# Side-chain replacements in a nanobody against a DUF4253 domain-containing protein

Target, a DUF4253 domain-containing protein from Flavobacteriales: MKNIITYLFFFLALISCEQTKKLNTDETKLIQEINLDQEIAEKIKGLSTGVFEVSKGNKDRDILFEDFQNLKNYSKNLPKAIKIKATAENASQIVKRFKQVLKDKKLIVYKSAENYGNQDDIITILQSDNKFEALIFEATNGVNYDIHTQLIIDRLKDWDSKYGIELDGVGGDFVSGEFKNKPTDIPKFTKEMYDFCPDIVEQGVGSIKGLENTLKESNQFFLWWD

Starting nanobody: QLQLQESGPGLVKPSETLSLTCTVSGGSVNTFNQFWGWIRQPPGKGLEWIGHIFLGGTTKYNPSLENRVTISVDTSKNQFSLKLSSVTAADTAVYYCARGYMRGREPGDFNYRGQGTLVTVSS

Structure prediction before any mutation:
């Protein structure tokens, strides 16, 4: 058995790393409306820099969806969602740490905005049991490339069926996530990804070979239409 | 909280290689949408972009330095590094490591940098 001093020191270190923050009255009502457990909300707030607020997703959603029969009425019964600010690193930590426990409560969590260090990022918690609903709620699109929200959803569903995916970020112009089982033919997948999302190369990595190398080194994906 | 800490020798002899390491805490170099790099400020002069690296090893260097510069990443140690070969007194500067976002701005636009470390090139 390790000595008692070693175990006590280890327990004190774990306790000192735990952070929670109490909710105000308005926040308490918001989390009750979406069935978010107060203990989980206080842990998330402890990693945050702000307060929980109502989220309605992308303000342009109705215009973006007006010509799509299956999406044009989405806002008539908008699912409940809340949002909170956090630093970029803490936002990523919140998404990774709380994804499963929130999923068990039919809540999906994702980073809905990146602000490049100029401001805090935004975490959204959406009442849904369908991770792809986040793209509808945020109206994720690449309309400058004729890539509409449903086309992105269809591509991600295909990737999910082939590789398994988890979504980490879903915003108006980006999606990020991870493969559970990376594509095996990386050169072929690199071309598919470039054809679907040219900006990841043209404004990002700078070459198709660079994208290929990135995909070899990581189980992450990032799509962005500027 | 993201922190970037430069480390390495503060004094380098002419013609030798300047070698610096940046240790990242509160963040990860293994992040798809970010890049990591180096800036320097010679005495009495403005900031000069040296270069940056993406996770997959793709680099971009300042053309004036590219023949002498190597930037690399070590994901297992959560570190990235700078090597600048064949240094002269003109390479004396405060060196900063830095982080930027793919979606942020142009190459060389970093949103966060370390405290900096003075490197003097002298006999």
């Amino acid at each position: 058995m390790k000595n008692i001093i070693t175990y006590l020191f280890f327990f004190l270190a774990l306790i000192s790393c735990e952070q929670t923050k109490k909710l105000n009255t308005d926040e308490t009502k918001l989390i009750q409306e979406i069935n978010l457990d107060q203990e989980i909300a206080e842990k998330i707030k402890g990693l945050s820099t702000g307060v929980f607020e109502v989220s309605k997703g992308n303000k342009d959603r109705d215009i973006l969806f007006e010509d799509f029969q299956n999406l044009k009425n989405y806002s008539k019964n908008l699912p409940k969602a809340i949002k909170i600010k956090a630093t970029a690193e803490n936002a990523s930590q919140i998404v990774k740490r709380f994804k499963q426990v929130l999923k068990d409560k039919k809540l999906i969590v994702y980073k809905s905005a990146e602000n490049y260090g100029n401001q805090d990022d935004i975490i959204t918690i959406l009442q849904s049991d369908n991770k792809f609903e986040a793209l509808i709620f945020e109206a994720t699109n690449g309309v400058n490339y004729d890539i509409h929200t449903q086309l992105i959803i269809d591509r991600l569903k295909d990737w999910d069926s082939k590789y398994g995916i988890e979504l980490d970020g879903v915003g108006g112009d980006f999606v990020s996530g991870e493969f559970k089982n990376k594509p095996t033919d990386i050169p072929k997948f690199t071309k598919e990804m470039y054809d679907f999302c040219p900006d990841i190369v043209e404004q990002g990595v700078g070459s198709i070979k660079g994208l290929e190398n990135t995909l070899k080194e990581s189980n992450q994906f990032f799509l962005w239409w500027d | 909280q993201l922190q970037l800490q430069e480390s390495g020798p503060g004094l380098v002899k002419p013609s030798e290689t300047l070698s610096l390491t940046c240790t990242v805490s509160g963040g990860s170099v293994n992040t798809f949408n970010q890049f990591w790099g180096w800036i320097r400020q010679p005495p009495g002069k403005g900031l000069e972009w040296i270069g940056h690296i993406f996770l997959g090893g793709t680099t971009k260097y300042n053309p004036s330095l590219e023949n002498r510069v190597t930037i690399s990443v070590d994901t297992s140690k959560n570190q990235f590094s700078l090597k600048l070969s064949s240094v002269t007194a003109a390479d004396t500067a405060v060196y900063y490591c830095a982080r930027g976002y793919m979606r942020g701005r142009e190459p060389g636009d970093f949103n966060y940098r370390g405290q900096g470390t003075l490197v003097t090139v002298s006999s």

The target site combined helical residues, including Val205 and Thr214, strand residues from Gln220 to Trp224, and a loop carrying Glu114 and Tyr116. All three nanobody binding loops, CDR1, CDR2 and CDR3, touched it. Numbering is sequential along each chain.

All structures were predicted, and every outcome was calculated from their interfaces rather than measured. Each trial was compared with the parent, the best design up to that point.

## Glycine 56 to threonine and arginine 103 to proline

Replacing glycine 56 with threonine and arginine 103 with proline was strongly disfavored by the calculation. In the parent, the backbone of CDR2 Gly56 hydrogen-bonded to target Thr214. CDR3 Arg103 formed salt bridges with target Glu114 and Asp173 and lay against an aromatic patch including Tyr116, Phe222 and Trp224. The variant could not be placed reliably. Threonine may have crowded CDR2, or proline distorted CDR3, but their effects were not separated.

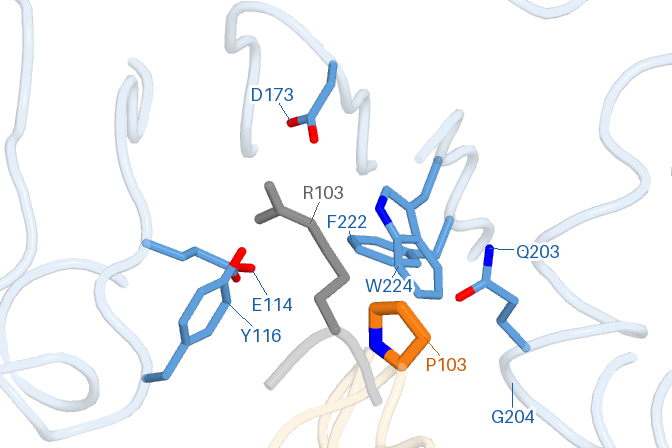
Arginine 103 to proline, overlaid on the parent's pose, with the old side chain gray, the new one orange and target residues including Tyr116, Asp173 and Trp224 blue. Each close-up shows one of several predicted models, with close polar atoms joined by dashes; some don't hold up in repeat predictions, and the text doesn't count them.

## Asparagine 33 to isoleucine

Changing asparagine 33 to isoleucine in CDR1 was expected to hurt. Asn33 had hydrogen-bonded to target Glu114 and rested against Phe222. An isoleucine side chain cannot donate that bond, a plausible cost, although the variant's position on the target was uncertain.

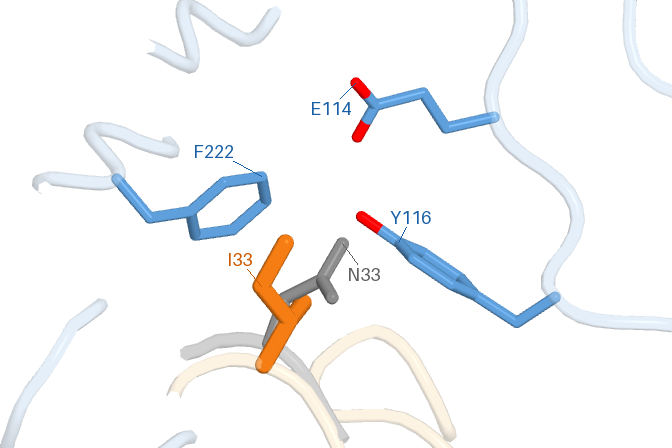
Asparagine 33 to isoleucine, beside target Glu114, Tyr116 and Phe222.

## Threonine 58 to valine

The calculation was largely indifferent to threonine 58 to valine in CDR2. Valine, similar in size and branching, kept the contact with target Val205 and added Gly210. The starting design remained the parent.

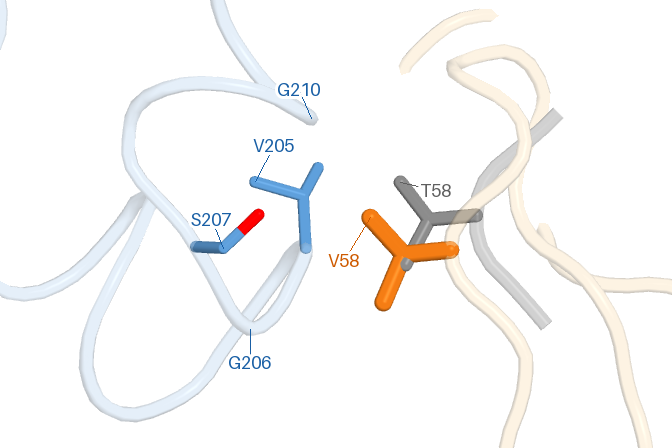
Threonine 58 to valine, with target Val205, Ser207 and Gly210.

## Glycine 104 to arginine and arginine 105 to valine

Together, glycine 104 to arginine and arginine 105 to valine were favored by the calculation. In the parent's CDR3, Gly104 only grazed target Tyr116, and Arg105 had no consistent partner. Both new residues formed backbone hydrogen bonds with the backbone of target Gln203. Arg104 also lay against target Trp224 and formed a salt bridge with Asp226, while Val105 met target Gly204.

The pair probably anchored a loosely engaged stretch of loop, though neither replacement could be credited alone. Both were carried forward.

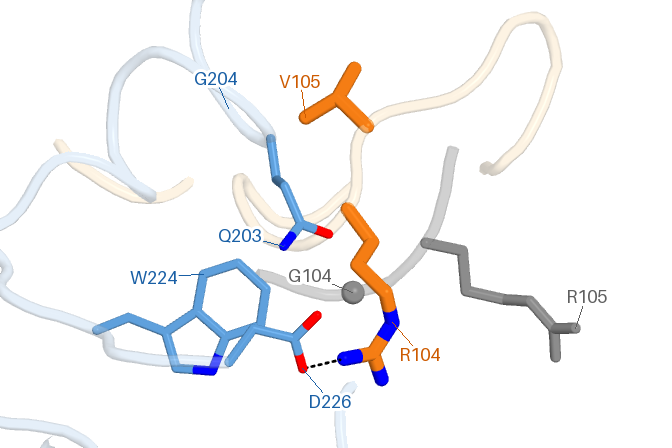
Glycine 104 to arginine and arginine 105 to valine, with the old binder overlaid on the new pose, near target Gln203, Gly204, Trp224 and Asp226.

## Aspartate 109 to asparagine

Aspartate 109 to asparagine was expected to make little difference. Neither residue at this CDR3 position engaged the target steadily. Elsewhere, binder Asn30 gained a backbone hydrogen bond to target Gln220, and binder Arg104 lost its salt bridge. The replacement was not kept.

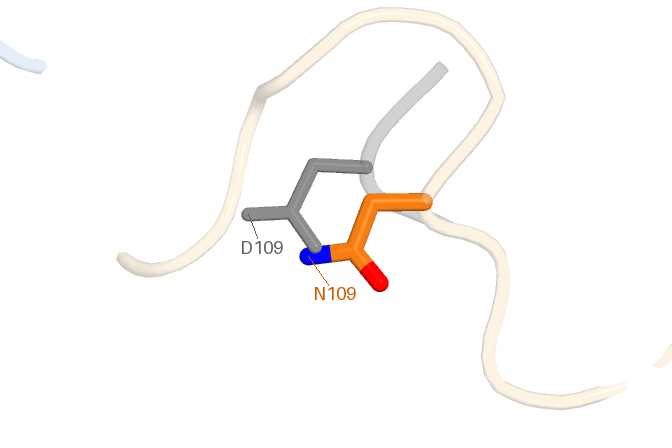
Aspartate 109 to asparagine, with no target residue close enough to draw.

## Glycine 56 to leucine

The calculation strongly disfavored glycine 56 to leucine. Gly56 now brushed target Asn213, Thr214 and Glu217, whereas the variant found no dependable placement. This position may have lacked room for a side chain, or required a backbone shape that glycine adopts most easily.

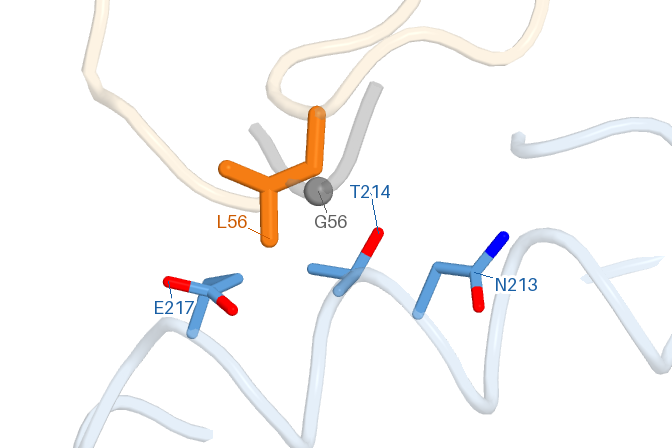
Glycine 56 to leucine, beside target Asn213, Thr214 and Glu217.

## Phenylalanine 35 to tyrosine

Phenylalanine 35 to tyrosine, in CDR1, was expected to help and was carried forward. It added only a hydroxyl group, and neither ring touched the target consistently, so the contacts did not explain the gain.

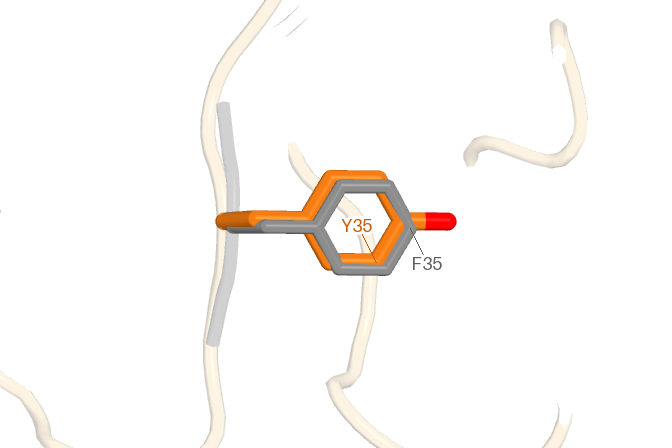
Phenylalanine 35 to tyrosine, with no target residue within drawing range.

## Asparagine 30 to leucine

Changing asparagine 30 to leucine was expected to hurt considerably. Both residues at this CDR1 position only skimmed target Glu217 and Gln220. Other contacts shifted, however: despite some gains, binder Leu55 and Arg104 lost their backbone hydrogen bonds to target Thr214 and Gln203, respectively. The cost may therefore have come indirectly, through altered seating of the loops.

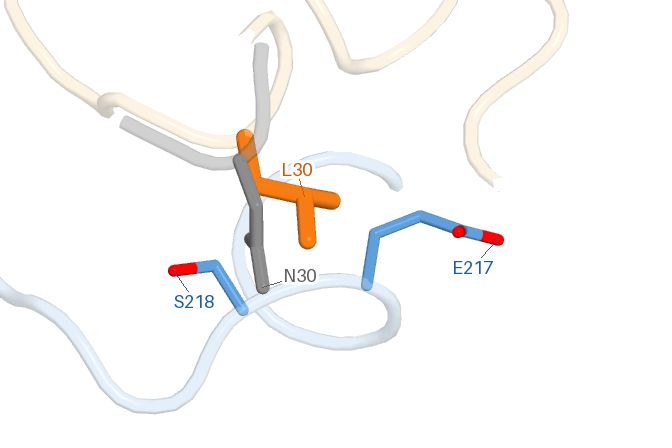
Asparagine 30 to leucine, near target Glu217 and Ser218.

## Phenylalanine 32 to methionine and leucine 55 to phenylalanine

Combining phenylalanine 32 to methionine with leucine 55 to phenylalanine was heavily disfavored by the calculation. In CDR1, Met32 lost the ring's contacts with target Leu215 and Phe222. In CDR2, Phe55 touched target Thr214, Glu217 and Ser218 but lacked leucine's backbone hydrogen bond to Thr214. Binder Arg104 also lost contact with target Gln203 and Trp224. This trial alone could not apportion the cost.

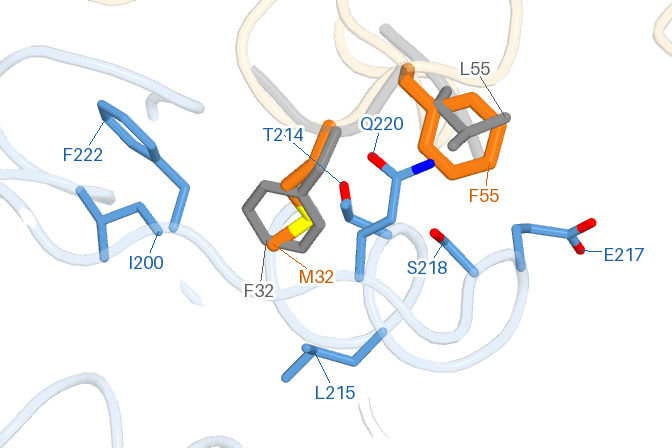
Phenylalanine 32 to methionine and leucine 55 to phenylalanine, among target Thr214, Leu215, Glu217 and Phe222.

## Threonine 58 to glutamine and tyrosine 101 to tryptophan

The calculation disfavored threonine 58 to glutamine paired with tyrosine 101 to tryptophan. Gln58 still touched target Val205 and Gly210 but hydrogen-bonded to Ser207 instead of Asn213. In CDR3, Trp101 kept target Tyr116 and added Glu114. The larger side chains thus retained their packing, and the contacts offered no clear cause.

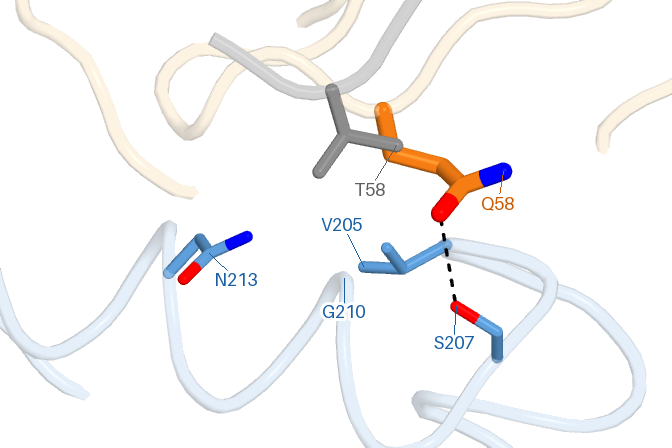
Threonine 58 to glutamine, with target Val205, Ser207, Gly210 and Asn213.

## Phenylalanine 54 to histidine

Phenylalanine 54 to histidine, in CDR2, was expected to hurt. Phe54 had covered target Gly204 and Val205. Histidine kept the latter and hydrogen-bonded to target Thr214, while binder Leu55 lost its own bond to that residue. A nonpolar ring probably suited this helical surface better than a smaller, polar one.

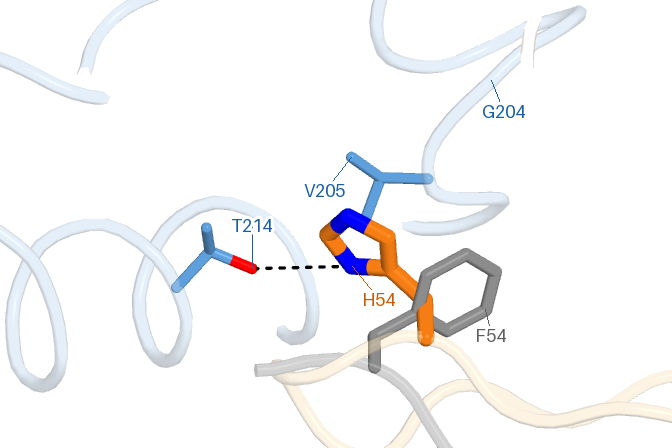
Phenylalanine 54 to histidine, beside target Gly204, Val205 and Thr214.

## Arginine 103 to isoleucine

Arginine 103 to isoleucine was favored by the calculation and entered the parent. Isoleucine gave up a salt bridge with target Asp173 and a hydrogen bond to Tyr116, but stayed against Tyr116 and Trp224 and added Phe222. Compact hydrophobic packing apparently mattered more than charge on this aromatic patch, perhaps because partly burying arginine strips it of water.

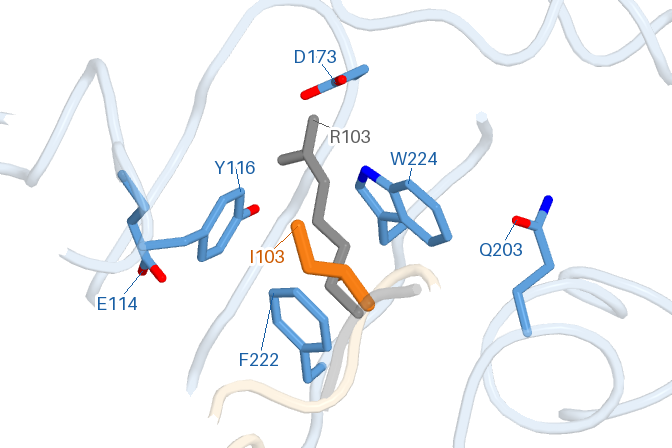
Arginine 103 to isoleucine, among target Tyr116, Asp173, Phe222 and Trp224.

## Phenylalanine 32 to methionine

Alone, phenylalanine 32 to methionine was roughly neutral in the calculation and was not kept. Methionine lost target Leu215 but preserved the other contacts, including Phe222 and the backbone hydrogen bond to Gln220. This suggested that binder Phe55, or the combination, caused the earlier pair's penalty, although the parent had since changed.

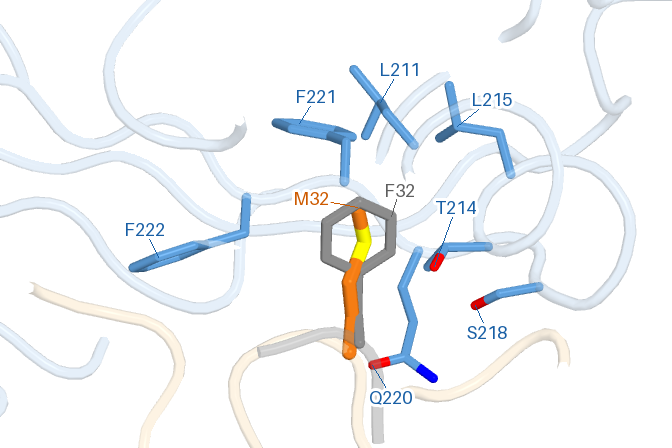
Phenylalanine 32 to methionine, with target Thr214, Leu215, Gln220 and Phe222.

## Isoleucine 103 to tryptophan

Isoleucine 103 to tryptophan was expected to hurt greatly. Tryptophan kept target Phe222 and Trp224 but left Tyr116 for Ile200, hydrogen-bonding to its backbone. Binder Arg104 and Val105 lost their backbone bonds to target Gln203, and the Arg104 salt bridge moved from target Asp226 to Asp173. The bulky ring probably displaced the adjoining loop.

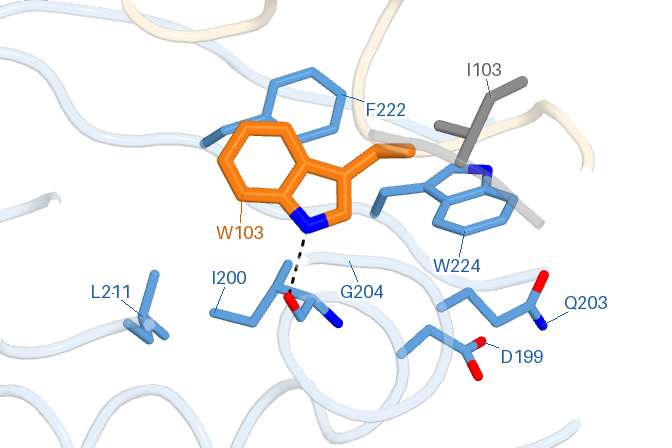
Isoleucine 103 to tryptophan, near target Ile200, Gln203, Phe222 and Trp224.

## The resulting design

Best design overall: QLQLQESGPGLVKPSETLSLTCTVSGGSVNTFNQYWGWIRQPPGKGLEWIGHIFLGGTTKYNPSLENRVTISVDTSKNQFSLKLSSVTAADTAVYYCARGYMIRVEPGDFNYRGQGTLVTVSS

It carried phenylalanine 35 to tyrosine, arginine 103 to isoleucine, glycine 104 to arginine and arginine 105 to valine. The calculation strongly favored it over the start, and its interface was predicted with confidence.

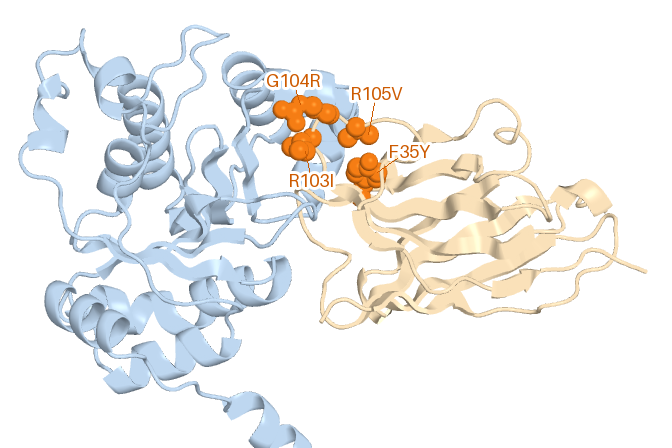
The final complex, with the target pale blue, the binder pale orange and side chains that differ from the start as orange spheres.

In the binder's CDR3, the predictions favored a compact hydrophobic residue at 103 against target Tyr116, Phe222 and Trp224, followed by Arg104 and Val105, with backbone bonds to target Gln203 and a salt bridge to Asp226. Binder Arg99 paired with target Glu89 in both the starting and final designs but was never varied.

In CDR1 and CDR2, they favored a sizeable nonpolar residue at 32, either phenylalanine or methionine, hydrogen-bonding asparagine at 33 facing target Glu114, phenylalanine at 54 and glycine at 56. Position 58 tolerated threonine or valine. Binder Asn30 and Tyr35 were preferred despite little direct contact.

The predictions argued against leucine at binder position 30 or 56, isoleucine at 33, histidine at 54 and tryptophan at 103. Binder Phe55, Thr56, Gln58, Trp101 and Pro103 appeared only in disfavored pairs, so their individual costs remained uncertain.